# Designing a minibinder for a bacterial cupin

This site on a bacterial cupin type-1 domain-containing protein mixes aromatic rings with charged side chains, many of them acidic and most of them on loops. A binder has to cover the rings while accommodating polar groups that are costly to take out of water. All structures here are models of target and binder together, and every outcome is a prediction from them, not a measurement.

Target sequence: MGSTRSTYNAVLFALSLAPAVSALSMPAQAGEPDRLFFKDDGRIPNSTFPVLVYRAVPLEGKDNAAAFEKLFAANDWPPQWRAGIFDYHHYHSTAHEVLGVASGHARIILGGESGQELTVEAGDVLVLPAGTGHCRIEESDDFVVVGAYPRGQEDYDIQRANASTHDASVTRIAQVPMPEADPVTGKDGVLLKAWRIQQ

Starting binder, 81 residues: MKKLNIDVEVPDSVPKRKRRAFEREERRLNEQASEDMSDDEIRYEAKHLVAKFIYGDEELKEELEEFKEEMMEQVEEQLED

Predicted structure:
Amino acid sequence: MGSTRSTYNAVLFALSLAPAVSALSMPAQAGEPDRLFFKDDGRIPNSTFPVLVYRAVPLEGKDNAAAFEKLFAANDWPPQWRAGIFDYHHYHSTAHEVLGVASGHARIILGGESGQELTVEAGDVLVLPAGTGHCRIEESDDFVVVGAYPRGQEDYDIQRANASTHDASVTRIAQVPMPEADPVTGKDGVLLKAWRIQQ
Amino acid sequence: MKKLNIDVEVPDSVPKRKRRAFEREERRLNEQASEDMSDDEIRYEAKHLVAKFIYGDEELKEELEEFKEEMMEQVEEQLED
Repeated sequence: MGSTRSTYNAVLFALSLAPAVSALSMPAQAGEPDRLFFKDDGRIPNSTFPVLVYRAVPLEGKDNAAAFEKLFAANDWPPQWRAGIFDYHHYHSTAHEVLGVASGHARIILGGESGQELTVEAGDVLVLPAGTGHCRIEESDDFVVVGAYPRGQEDYDIQRANASTHDASVTRIAQVPMPEADPVTGKDGVLLKAWRIQQ
Repeated sequence: MKKLNIDVEVPDSVPKRKRRAFEREERRLNEQASEDMSDDEIRYEAKHLVAKFIYGDEELKEELEEFKEEMMEQVEEQLED
């Protein structure tokens, strides 16, 4: 009597392949980011969009700065510099910003002088909507950040906390285009869900 | 109030787009130094301006090192009252 092993193997292969292929074809992704909201304080506009804080983003290789540059560029946030964070409160009224911490650690304040203090370290990423106040309090000697902006927003401004320039900044912030992708999680990532809810 | 007049010659080999961006930011630094910026804030912003300017130009690295040194030297000289 003949064996029917080919039919049985085809059914098992098809069932196990469908869910496994879908799971295996998904790119590796960072964990869920924290979402932090900061209100306009009359000097620093901040944003109705949340800041996204990714912790310990999985990166390839030993060169975190190069890995962040590759990641941000692949998500259409062309990197622009490797540097630190200014130690005075500032924001950008013409661009959204991503900061990838490549090495070291720092204490920073987000959202204005009465905002929230954070410690950041290598592997962390901050996604700052236009208008978000930020300021470095202290840093390690080896603190390095990769800075990037959505394509078309690379020529960003630098604004300081100032009531007399605040309203003009709010007008510019409202006109900053929505990014097409999250700089960490891509086109179907958290940024688009988190920011579109606030529209 | 501080008066800063950084005026560094950008090498001719630098593309016009990048030269214009640097000159715009250099003017902004000079203007902001007349406000409530500390010497350390000015130094840090100057370092960032240089880092942004030289980013991605591996083929121009040696030309840009002299530029970087001149930029930071002008900053230090002008902060010494």

At the start, binder helix 2 lays Tyr44, Glu45, His48 and Lys52 across an aromatic patch formed by target Trp81, Phe86, Tyr88 and Tyr156. Binder Tyr55 follows in a loop, and Arg24 on helix 1 makes a salt bridge to target Asp155. Each step applies one or more swaps to the parent, the best design so far, and is compared with it.

## Helix 2 and the aromatic patch

Step 1 swaps binder Tyr44 to Asn and Tyr55 to Lys, and is predicted to weaken binding greatly. In the parent, Tyr44 lies against target Gly84, Ile85 and Phe86 and hydrogen-bonds to Glu139. Tyr55 covers target Pro79, Gln80 and Trp81 and hydrogen-bonds to Glu69. The variant cannot be placed reliably. Losing both rings probably removes too much packing, though the blame cannot be divided.

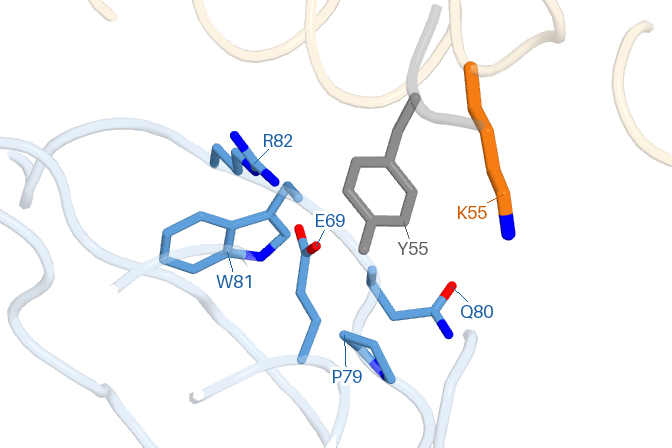
Tyr55 to Lys, laid onto the parent's pose near target Glu69, Pro79 and Trp81, with the old side chain gray, the new one orange and target residues blue. Throughout, dashed lines are the polar contacts of just the one model drawn; the description keeps to bonds found in a majority of the models.

Step 2 changes binder Ala51 to Ser and leaves predicted binding about the same. Either side chain only grazes target Arg82 and Ala83 from helix 2, so the added hydroxyl seems to find no useful partner. The parent keeps Ala51.

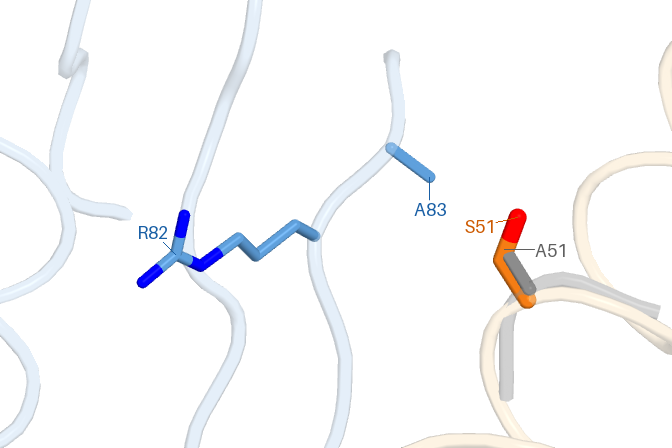
Ala51 to Ser beside target Arg82 and Ala83.

In step 3, binder Tyr44 to Trp is expected to enhance affinity. The larger ring gives up target Gly84, Ile85 and the Glu139 hydrogen bond, and rests on Phe86, Asp87 and Tyr88. Elsewhere, binder Lys52 gains a hydrogen bond to the backbone of target Glu154, binder Glu41 no longer crowds the like-charged Asp87, and binder Arg28 leaves target Ile158. The benefit may come from these shifts as much as from the indole. This variant becomes the parent.

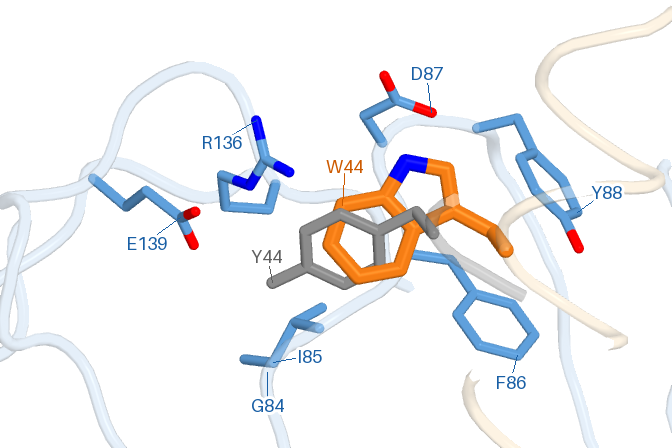
Tyr44 to Trp with target Gly84 through Tyr88, Arg136 and Glu139.

Step 4 combines binder Tyr55 to Phe with Asp57 to Leu, and the pair is predicted to strengthen binding. Phe55 loses the hydrogen bond to target Glu69 but still sits against Glu69, Pro79, Gln80 and Trp81, suggesting that the ring matters more than the hydroxyl. Loop position 57 has no lasting target contact before or after, though its swap removes a negative charge. Binder Glu45 loses its hydrogen bond to target Tyr88, and binder Asp40 comes near target Asp87. Both swaps carry forward, with their separate effects unknown.

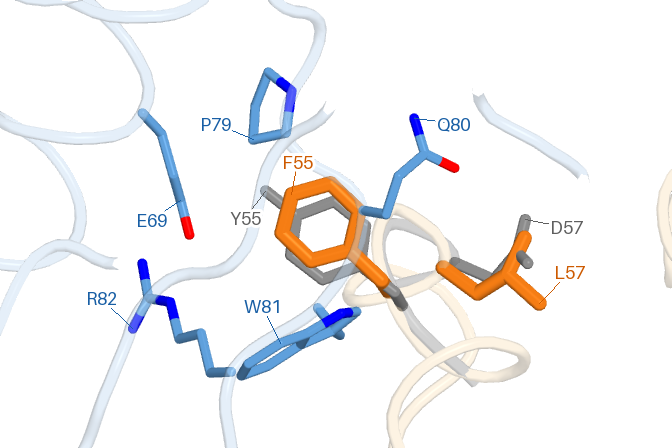
Tyr55 to Phe and Asp57 to Leu, with target Glu69 and Pro79 through Arg82.

With binder Glu45 to Asp and Phe55 to Ile, step 5 scores far below the parent in predicted binding. No dependable complex emerges. Asp may be too short to reach target Phe86 and Ile158 as Glu45 does, and branched Ile lacks the flat face that Phe55 offers target Pro79 and Trp81. Either could account for the loss.

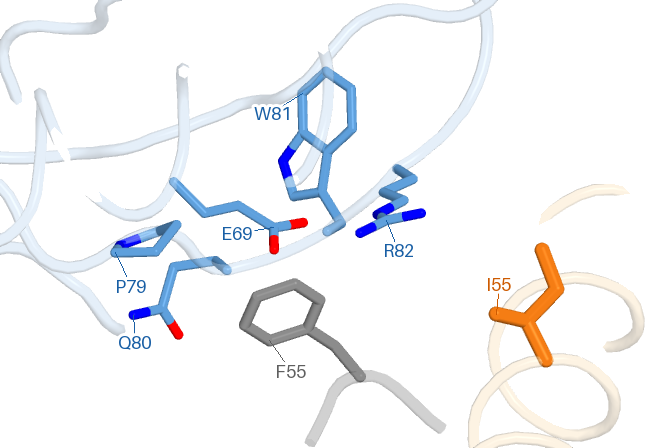
Phe55 to Ile on the parent's pose, near target Glu69, Pro79 and Trp81.

Step 6 takes binder Trp44 to Asn and Ala51 to Lys, giving a design that is more likely to bind, by the model. The parent's Trp44 spans target Phe86 to Tyr88 and hydrogen-bonds to Asp87, whereas Asn44 touches only Phe86. Lys51 settles against target Ala83, which alanine hardly reaches. Binder Gln32 gains a hydrogen bond to the backbone of target Ile158, binder Glu45 regains its bond to Tyr88, and binder Asp40 is no longer close to Asp87.

These gains, perhaps with the added positive charge, appear to outweigh the lost ring, and both swaps enter the parent. Since Asn44 is tolerated here, Lys55 becomes the likelier culprit in step 1, although the backgrounds differ.

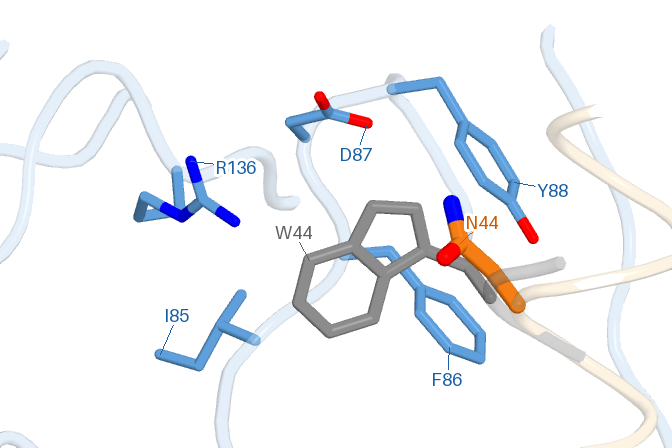
Trp44 to Asn with target Ile85 through Tyr88 and Arg136.

## Helix 1 and the outlying surface

Step 7, binder Lys16 to Glu, is expected to reduce affinity sharply. Lys16 sits on helix 1 without a steady target partner, yet the variant finds no convincing binding position. Contacts do not explain this. Reversing a charge might hinder approach to an acidic site or disturb the binder's own fold.

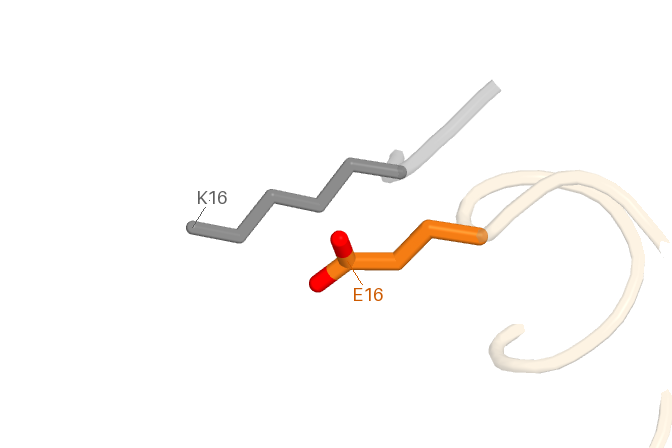
Lys16 to Glu on the parent's pose, with no target residue close enough to draw.

Step 8 swaps binder Ala21 to Ser and Met71 to Phe, with essentially no change in expected affinity. These positions, on helices 1 and 3, make no persistent contact with the target in either form. Neither swap is kept.

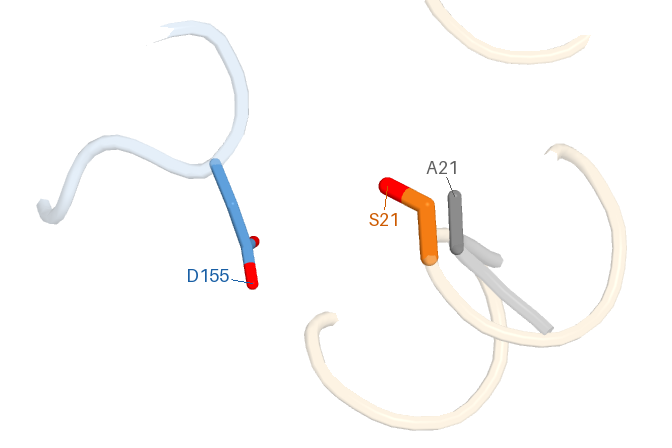
Ala21 to Ser, shown with target Asp155.

Step 9 pairs binder Arg17 to Glu with Ala21 to Ser and is predicted to weaken binding. Neither helix 1 position engages the target before or after, so contacts offer no explanation. Ser21 appears harmless in step 8, which points tentatively to the charge reversal.

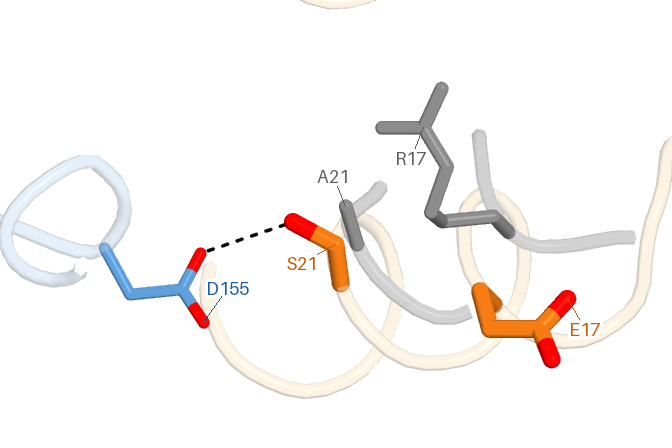
Ala21 to Ser and Arg17 to Glu, shown with target Asp155.

## Around target Trp81, Tyr88 and Asp155

In step 10, binder Glu41 to Asp and Phe55 to Trp make the design far less likely to bind, by the model. The parent's Glu41, on helix 2, leans on target Tyr88, while Phe55 fits against target Glu69 and Pro79 through Trp81. The variant's placement is uncertain. Asp may fall short of Tyr88, or the indole may be too bulky for the space at 55.

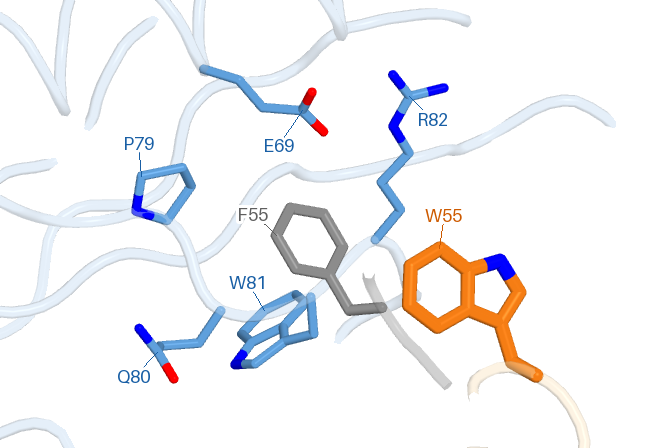
Phe55 to Trp on the parent's pose, beside target Glu69, Pro79 and Trp81.

Step 11 changes binder Glu25 to Ser and Lys61 to Glu, and is expected to reduce affinity greatly. Glu25 on helix 1 lies near target Asp155, so removing it should in principle ease repulsion. Lys61 on helix 3 has no regular target contact. Even so, the model settles on no clear complex, a result the contacts leave unexplained.

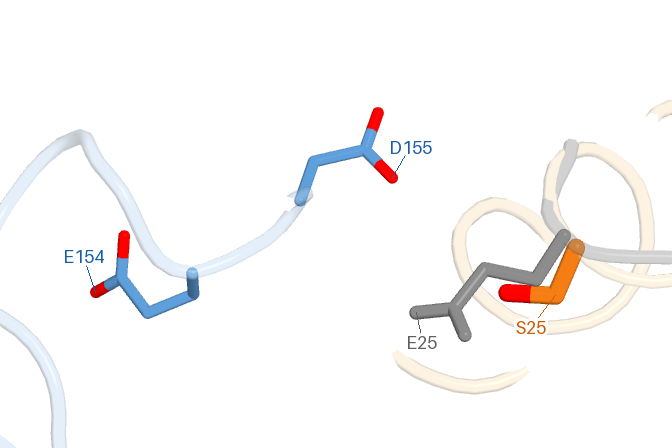
Glu25 to Ser on the parent's pose, near target Glu154 and Asp155.

Binder Arg28 to Tyr and Asn44 to Phe make up step 12, which scores far below the parent in modeled binding. In this parent, Arg28 on helix 1 forms a salt bridge with target Asp155, which neutral Tyr cannot replace. Phe44 puts a ring where Asn meets target Phe86. Earlier parents accept rings there, so the lost bridge is the stronger suspect, but there is no trustworthy pose to check.

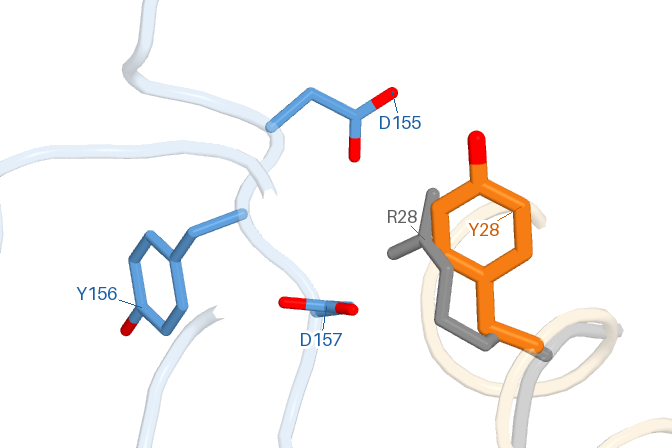
Arg28 to Tyr on the parent's pose, with target Asp155, Tyr156 and Asp157.

Step 13 swaps binder Arg28 to Leu and Glu45 to Lys, and is predicted to weaken binding severely. Leu also cannot bridge to target Asp155. Glu45 nestles among target Phe86, Tyr88 and Ile158 and hydrogen-bonds to Tyr88, whereas a Lys side chain cannot accept that bond and might be repelled by target Arg160. The variant has no well-defined binding mode, and either swap could be responsible.

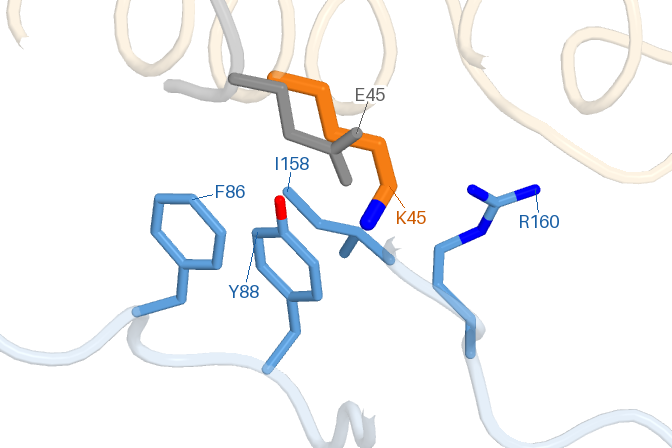
Glu45 to Lys on the parent's pose, among target Phe86, Tyr88, Ile158 and Arg160.

## The periphery and the ends of helix 2

Step 14 makes the binder swap Arg17 to Glu alone, and the design is less likely to bind, by the model. Position 17 again holds no steady contact, and a new touch between binder Phe55 and target Arg82 does not explain the decline. This swap is thus enough to account for step 9, possibly through longer-range repulsion from the target's acidic residues.

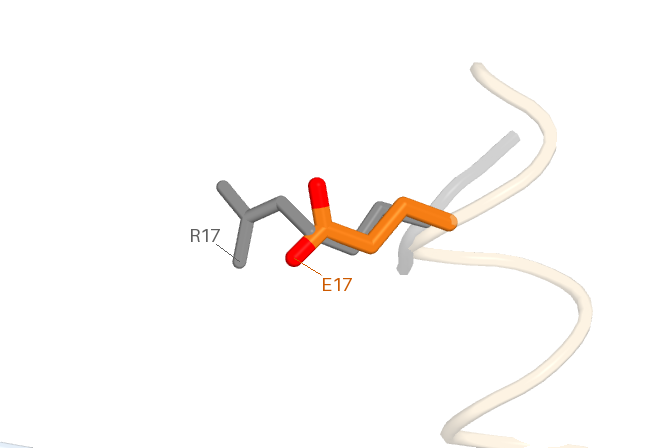
Arg17 to Glu, with no target residue near enough to show.

In step 15, binder Glu41 to Tyr and Phe55 to Trp are expected to reduce affinity steeply. The swaps enlarge the side chains that meet target Tyr88 and Trp81, respectively, and no credible arrangement results. Trp55 is shared with step 10, which suggests crowding there, but both steps also replace Glu41.

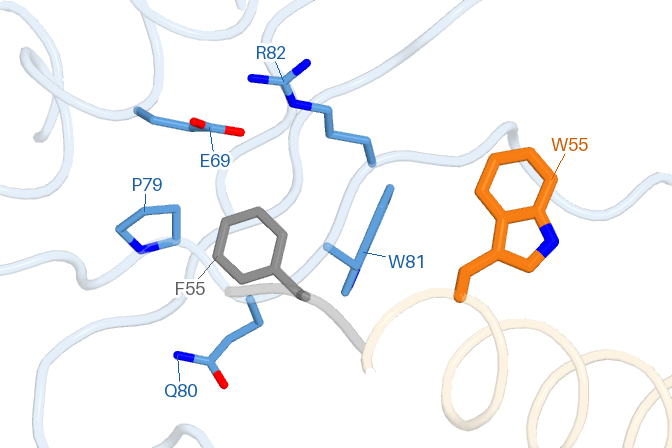
Phe55 to Trp laid onto the parent's pose, with target Glu69 and Pro79 through Arg82.

Step 16, binder Asp12 to Glu, scores level with the parent in predicted binding. The swap preserves the charge of a loop residue that has no stable target contact either way. The parent stays.

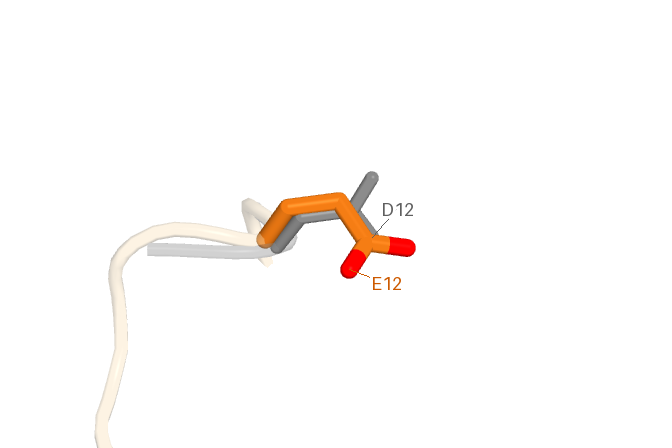
Asp12 to Glu, with no target residue within drawing range.

## The interface as a whole

The best design comes from step 6 and is predicted to bind far better than the start. Its net swaps are Tyr44 to Asn, Ala51 to Lys, Tyr55 to Phe and Asp57 to Leu.

Final binder: MKKLNIDVEVPDSVPKRKRRAFEREERRLNEQASEDMSDDEIRNEAKHLVKKFIFGLEELKEELEEFKEEMMEQVEEQLED

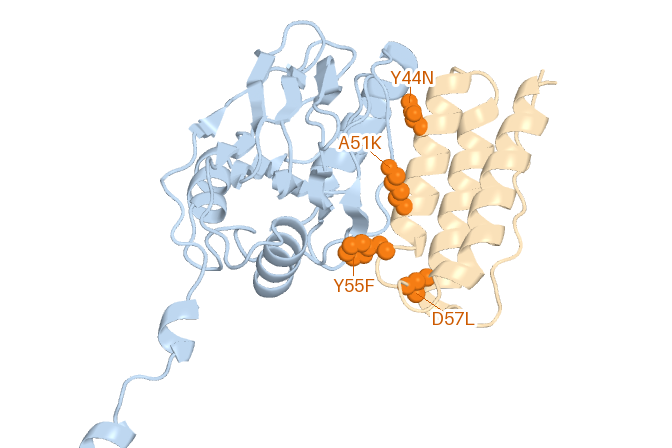
The final complex, with the target pale blue, the binder pale orange and side chains that differ from the start as orange spheres.

The predictions favor a helix that covers the target's aromatic patch with side chains able both to pack and to hydrogen-bond. Binder Glu41 and Glu45 meet target Tyr88, while binder His48 and Lys52, never varied here, engage target Trp81 and Tyr156. Binder position 55 does best with a single flat ring against target Pro79 through Trp81. Position 44 need not be aromatic, since Asn serves beside target Phe86 when paired with Lys51 on target Ala83. On helix 1, the favored design offers Arg24 and Arg28 to target Asp155, and Gln32 to the backbone of target Ile158.

The predictions disfavor Lys, Ile or Trp at binder position 55, shortening or otherwise replacing Glu41 or Glu45, and giving up Arg28, though all of this evidence comes from paired swaps. They also favor keeping the binder's basic residues outside the contact surface, since Glu at either 16 or 17 is enough to lower expected affinity.